Biochemist: Which surface of bacterial dihydroneopterin aldolase does this helical minibinder cover?

Structural biologist: A patch made of a short helix, neighboring loops and parts of the adjoining strands. Structures and binding outcomes here are all model predictions, and experiments could disagree.

Biochemist: The target sequence is MDIIFLRGLQIETIIGIYAWERETRQTVILDIEMGCDIRNAGKTDSIDHALDYKAVSKHLISFVAQSEFFLVEKLAEEIASTLLNNFKVPWLRLTLNKKGAIRGASDVGIIIERGEKP

The starting binder, our first incumbent, is QSRQERLEARAARALYETIERINRAITADESELETDRESFLRQLARRAVRLRRVARGPSRRIDKALEALFQFADHKFGASRAEMERIIREVQ

Backbone model:
């Protein structure tokens, strides 16, 4: 299985259960690994065989920036659902980083894996 | 009233904008936390002074803003309510 990835995608959103979190934007950072087979695109040099990762990025920026979820778990599930169902990505691994959310830690977040490895 | 509501809304928004700015600075590693801690807490304290001054009796908006302020100071700087109240008194 080959992987196409996006790393360090920064998005401002409303996320969390605390009073200050409901009224302020926080930066979340996404790392996304998407299962694929690059052999056809690599052999043909044809865009018809490539995942439109630019379209994925644009959609996720808009979706996440407009969201107001309480839980990172819910935000991660919604991102995964979009990739699987709307973009037909067969498998993904998502890291959602709520940077700076815990005093003393540089990063805190979740890693989820969804779908079937092609 | 409309005028009083606008004053309270402006004070609350100024607090939330201050929280966002401080949080962004901390998250981006643009500050030396040990050096900047006192400066950030004083900025929050000045917002608390303003929130309390604009309030004319019970106000859900002001109460929520103050709750957010104290939560944020605790979560990001470990500043207790007592520490924040001391700083608030110092900046008045």

Each candidate mutates the incumbent, the best binder so far, and is compared with it. I'm worried Q71E might wreck binding. Should I be?

Structural biologist: No, predicted binding is about the same, so the incumbent stays. In binder helix 3, Gln71 rests against target Tyr18 and hydrogen bonds to the backbone of target Ala19. Glutamate keeps both and also bonds to the backbone of target Trp20, without evident benefit.

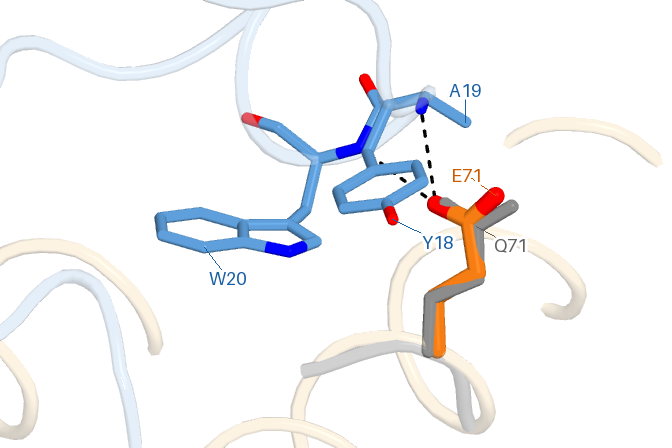
Q71E beside target Tyr18, Ala19 and Trp20, with the old side chain gray, the new one orange and target residues blue. The close-ups each come from a single predicted structure, whose polar contacts are dashed; the text counts only contacts that most of the models share.

Biochemist: Is Y16M+A68R expected to keep, gain or lose binding?

Structural biologist: Likely to lose a great deal. Binder Tyr16, in helix 1, lies against target Glu23 and Thr24, and binder Ala68 against target Ala19 and Trp20. The candidate cannot be placed reliably. Arginine may be too bulky for alanine's spot, but losing the tyrosine ring could also matter.

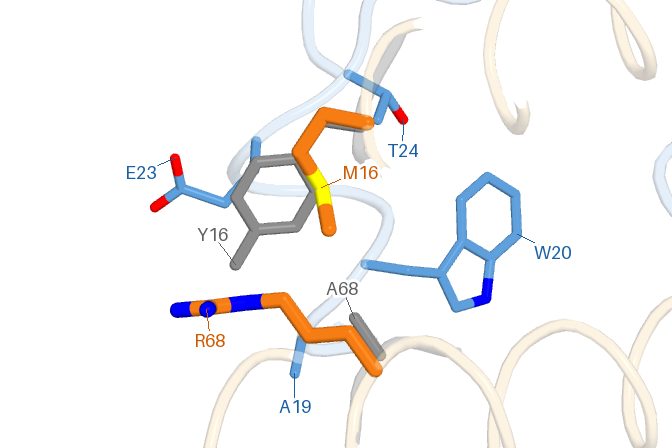
Y16M+A68R near target Ala19, Trp20, Glu23 and Thr24.

Biochemist: True or false: with E20K, the binder no longer binds as well as the incumbent.

Structural biologist: True, it is predicted to bind far less well. Glu20, in binder helix 1, touches target Thr24 and hydrogen bonds to the backbone of target Arg25. Lysine makes no lasting contact, plausibly because it cannot accept a hydrogen bond and brings positive charge toward that arginine.

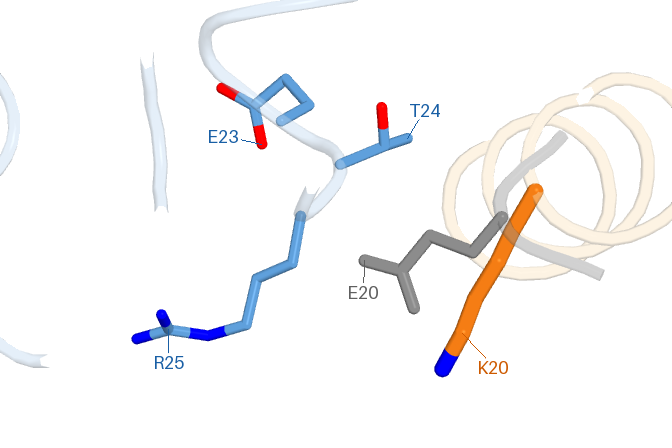
E20K near target Glu23, Thr24 and Arg25.

Biochemist: What does L33R do to binding?

Structural biologist: It strengthens predicted binding, and this becomes the incumbent. Leu33, in binder helix 2, has no persistent target contact. Arginine hydrogen bonds to the backbone of target Gly100 and lies against target Arg103. Its length and polar tip probably let it reach a loop that leucine cannot engage.

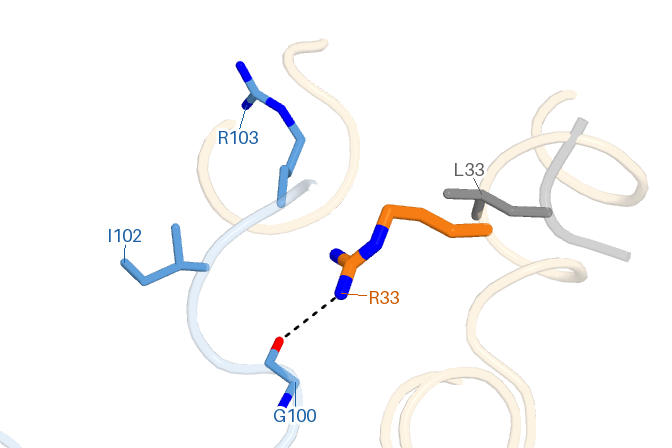
L33R beside target Gly100, Ile102 and Arg103.

Biochemist: Does R33H+F72I+F77L render the binder less effective?

Structural biologist: Yes, less effective in the prediction. The shorter histidine loses arginine's contacts with target Gly100 and Arg103. In binder helix 3, Ile72 still meets target Trp20, and residue 77 only grazes target Arg103 either way. The lost loop contacts are a plausible cause, though the mutations aren't separated.

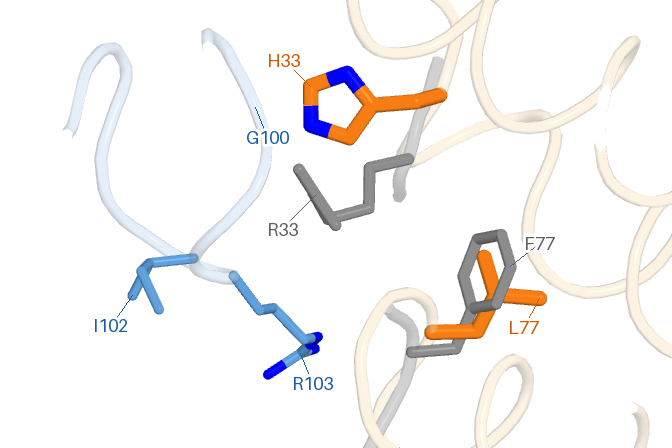
R33H+F77L near target Gly100, Ile102 and Arg103.

Biochemist: Tell me whether K76Q+F77L leaves binding better or worse.

Structural biologist: Better, as modelled, and both mutations carry forward. Binder Gln76, like the lysine, leans on target Trp20 and hydrogen bonds to the Gly100 backbone, while binder Leu77 stays peripheral. Binder Asn23 now touches target Trp20. The contacts explain little; shedding positive charge near target Arg103 might help, but neither mutation can take sole credit.

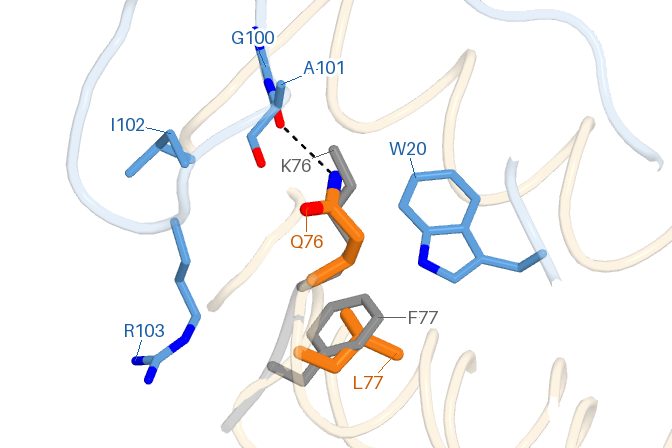
K76Q+F77L near target Trp20, Gly100 and Arg103.

Biochemist: Should I worry that Q76D might wreck binding?

Structural biologist: Yes, binding is predicted to worsen sharply. Aspartate gives up glutamine's packing and hydrogen bond, only brushing target Trp20, Gly100 and Arg103. Binder His75 also loses its hydrogen bond to target Trp20. I infer that the position needs reach and a hydrogen bond donor, which lysine and glutamine both offer.

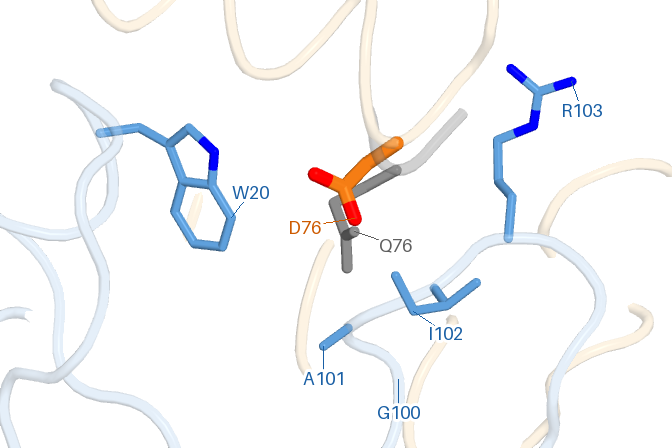
Q76D near target Trp20, Gly100 and Arg103.

Biochemist: Would T27S+Q71E+M84F keep, gain or lose binding?

Structural biologist: Likely to keep it, so the incumbent stands. Binder residue 27, in helix 1, trades packing against target Lys99 for a hydrogen bond to its backbone. Binder Glu71 adds contacts across target Tyr18, Ala19 and Trp20, and residue 84, in binder helix 4, stays uninvolved. Binder Glu34 forms a salt bridge with target Arg103, but binder Arg37 brings like charge close, perhaps offsetting it.

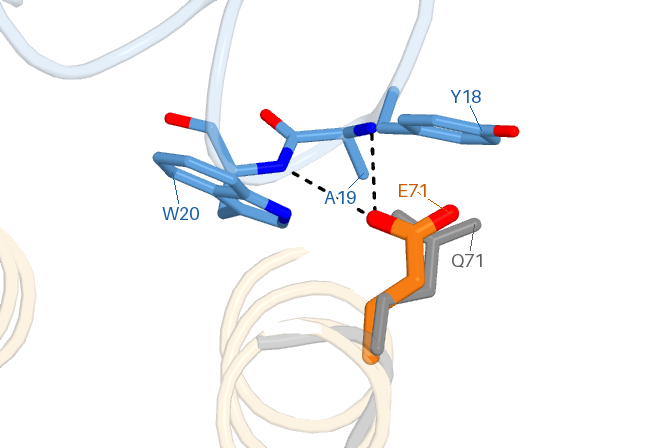
Q71E beside target Tyr18, Ala19 and Trp20.

Biochemist: True or false: H75Q binds less well than the incumbent.

Structural biologist: False; it is predicted to bind about as well, and the histidine stays. In binder helix 3, both side chains sit against target Tyr18 and hydrogen bond to target Trp20. An amide can apparently stand in for the imidazole. A new bond from binder Glu30 to the backbone of target Gly104 brings no net gain.

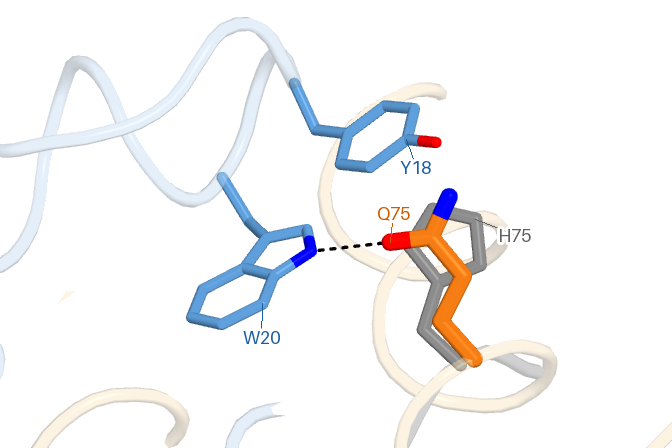
H75Q beside target Tyr18 and Trp20.

Biochemist: What does N23V+F72M do to binding?

Structural biologist: It greatly weakens predicted binding. Both binder positions still touch target Trp20, but binder His75 loses its hydrogen bond to that residue, and binder Gln76 switches from the backbone of target Gly100 to Ala101. Binder Arg37 also nears target Arg103. Reshaping the tryptophan's surroundings may disturb nearby polar contacts, through either mutation.

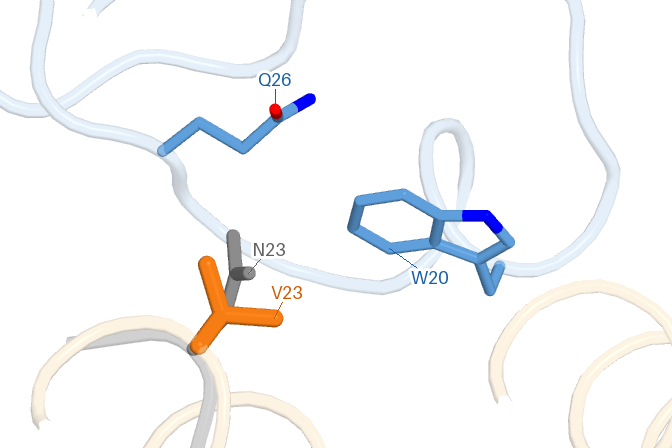
N23V near target Trp20 and Gln26.

Biochemist: Does Q71E alone render the present incumbent less effective?

Structural biologist: No, about equally effective in the model, so glutamine stays. Glutamate keeps the backbone bond to target Ala19, adds one to Trp20, and nestles against Tyr18 and Ala19. The cost of stripping water from a charged group may cancel the added contacts.

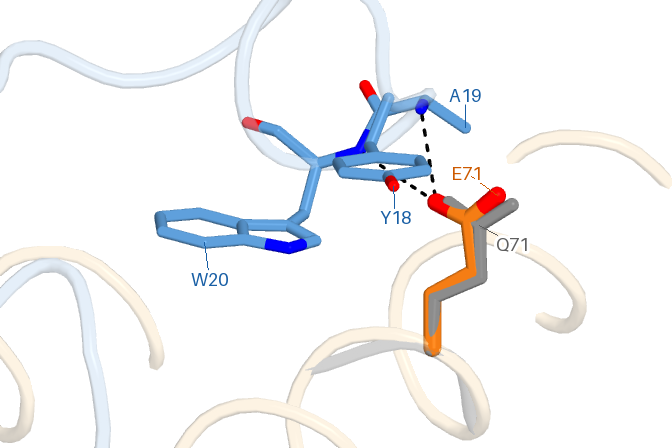
Q71E against target Tyr18, Ala19 and Trp20.

Biochemist: Tell me whether Q76V leaves binding better or worse.

Structural biologist: Worse, by prediction. Valine still meets target Trp20, but its side chain cannot hydrogen bond to target Gly100. Binder Asn23 and Thr27 also leave target Trp20 and Lys99, respectively, and new contacts elsewhere don't compensate. The drop is smaller than with aspartate, perhaps because valine preserves some nonpolar packing.

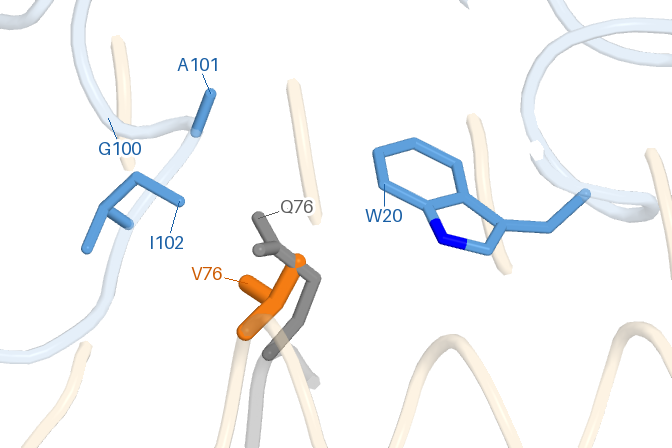
Q76V near target Trp20, Gly100 and Ala101.

Biochemist: I'm worried about I19G+R24H+L77I. Should I be?

Structural biologist: Yes, predicted binding falls steeply. In binder helix 1, Ile19 covers target Trp20 and Thr24, whereas glycine only skims Thr24 and may loosen the helix. Binder Arg24's salt bridge with target Glu12 becomes a hydrogen bond from histidine, and binder Ile77 remains marginal. Binder Tyr16 also loses target Thr24. Lost packing and lost charge pairing could both contribute.

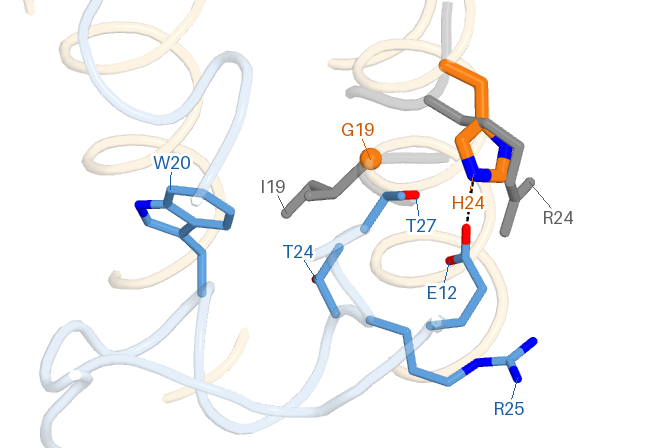
I19G+R24H near target Glu12, Trp20, Thr24 and Arg25.

Biochemist: Is E20Q+E67T+F72R expected to keep, gain or lose binding?

Structural biologist: Likely to lose it heavily, and no dependable binding arrangement emerges. In the incumbent, binder Glu20 makes a backbone bond and a salt bridge with target Arg25, binder Glu67 touches target Ala19, and binder Phe72 meets target Trp20. I suspect the charged arginine replacing a nonpolar ring, but that remains a guess.

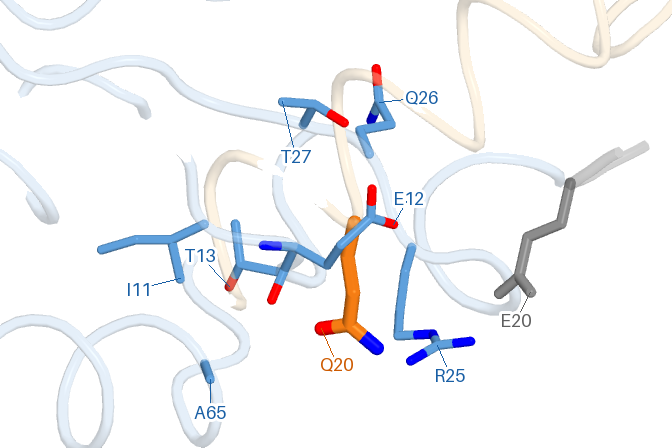
E20Q, overlaid on the incumbent's pose, near target Glu12, Arg25, Gln26 and Thr27.

Biochemist: True or false: N23Y+H75N+L77R binds less well than the incumbent.

Structural biologist: True, far less well in the prediction. Binder Tyr23 keeps target Trp20 and reaches further, hydrogen bonding to target Gln26 and the backbones of Lys99 and Ala101. Binder Asn75 retains histidine's contacts, and binder Arg77 hardly meets target Arg103. However, binder Arg33 loses the target loop and binder Gln76 leaves target Trp20. The large ring may displace more useful contacts, though it isn't tested alone.

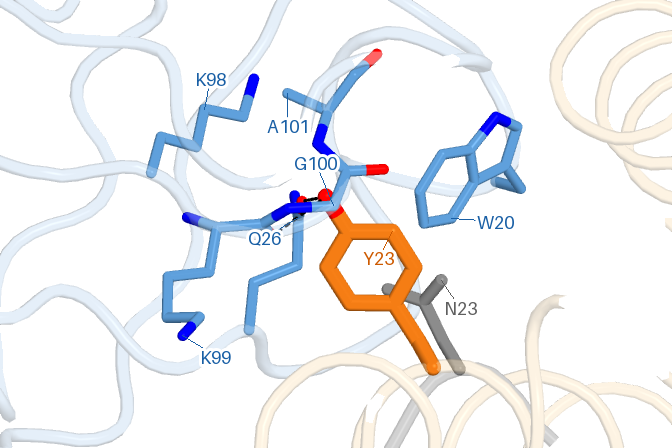
N23Y among target Trp20, Gln26, Lys99, Gly100 and Ala101.

Biochemist: What does Y16N+I19F+R24Y do to binding?

Structural biologist: It weakens modelled binding severely. Binder Asn16 keeps target Glu23 but loses Thr24, and binder Tyr24 cannot form the salt bridge with target Glu12. Binder Phe19 retains isoleucine's partners, though binder Asn23 and Glu67 lose target Trp20 and Ala19, respectively. The missing bridge, the smaller residue 16 or crowding at 19 could each be responsible.

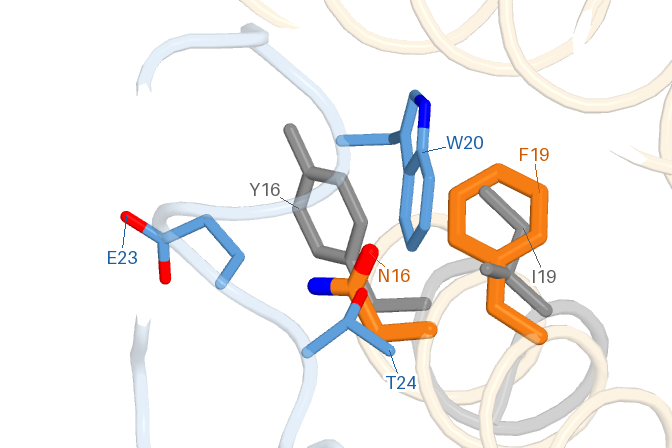
Y16N+I19F near target Trp20, Glu23 and Thr24.

Biochemist: Does I19V+E20N+F72Y render the binder less effective?

Structural biologist: No, it is predicted to be more effective, and it becomes the incumbent. Binder Val19 keeps target Thr24 but releases Trp20. Binder Asn20 gives up the salt bridge and packing with target Arg25, yet keeps the backbone bond, and binder Tyr72 maintains an aromatic ring against target Trp20. Binder Asn23 moves from that tryptophan to bond with the target Arg25 backbone, binder Thr27 shifts from target Lys99 to target Thr27, and binder Glu34 pairs with target Arg103. The gain may come from this rearrangement, but no single mutation can be credited.

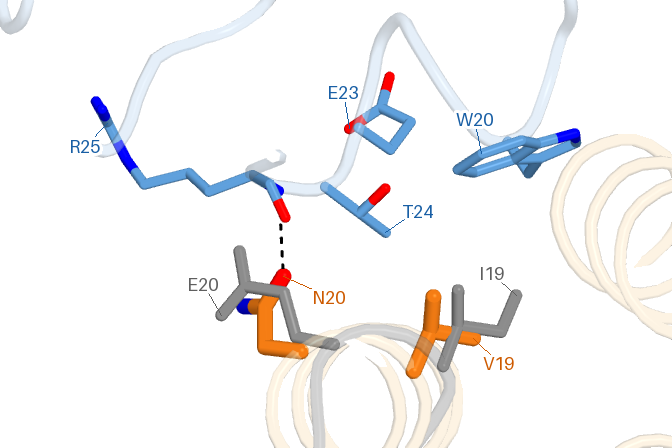
I19V+E20N near target Trp20, Glu23, Thr24 and Arg25.

Biochemist: Which design is best overall?

Structural biologist: That one, carrying I19V+E20N+L33R+F72Y+K76Q+F77L. It is predicted to bind far better than the start, with a confidently modelled interface. Its sequence is QSRQERLEARAARALYETVNRINRAITADESERETDRESFLRQLARRAVRLRRVARGPSRRIDKALEALFQYADHQLGASRAEMERIIREVQ

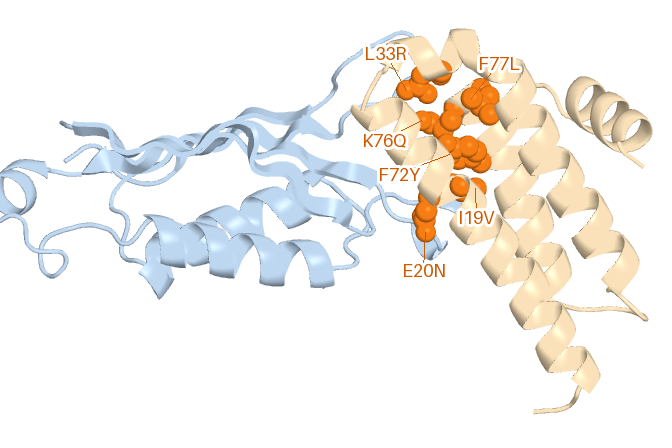
The final complex, with the target pale blue, the binder pale orange and side chains that differ from the start as orange spheres.

Biochemist: So what does this target want from a binder?

Structural biologist: The predictions favor surrounding target Trp20 with binder helix 3: a small residue at 68, an aromatic ring at 72, and histidine or glutamine at 75. Glutamine and glutamate serve about equally at 71. The target's Gly100 backbone favors long hydrogen bond donors, such as binder Arg33 and Gln76.

Along binder helix 1, they favor Tyr16 and a medium-sized nonpolar residue at 19 against target Thr24, asparagines at 20 and 23 for the target Arg25 backbone, and Arg24 opposite target Glu12. The best design also pairs binder Glu34 with target Arg103 and binder Lys64 with target Glu23. The preferences at binder positions 16, 19, 23, 24, 68 and 72, and for asparagine at 20, are tentative, since they come from combined mutations.

The clearest things to avoid in the binder are lysine at 20 and aspartate or valine at 76. Extra contacts alone do not ensure better predicted binding, especially when those with target Trp20 and the Gly100 loop are lost in exchange.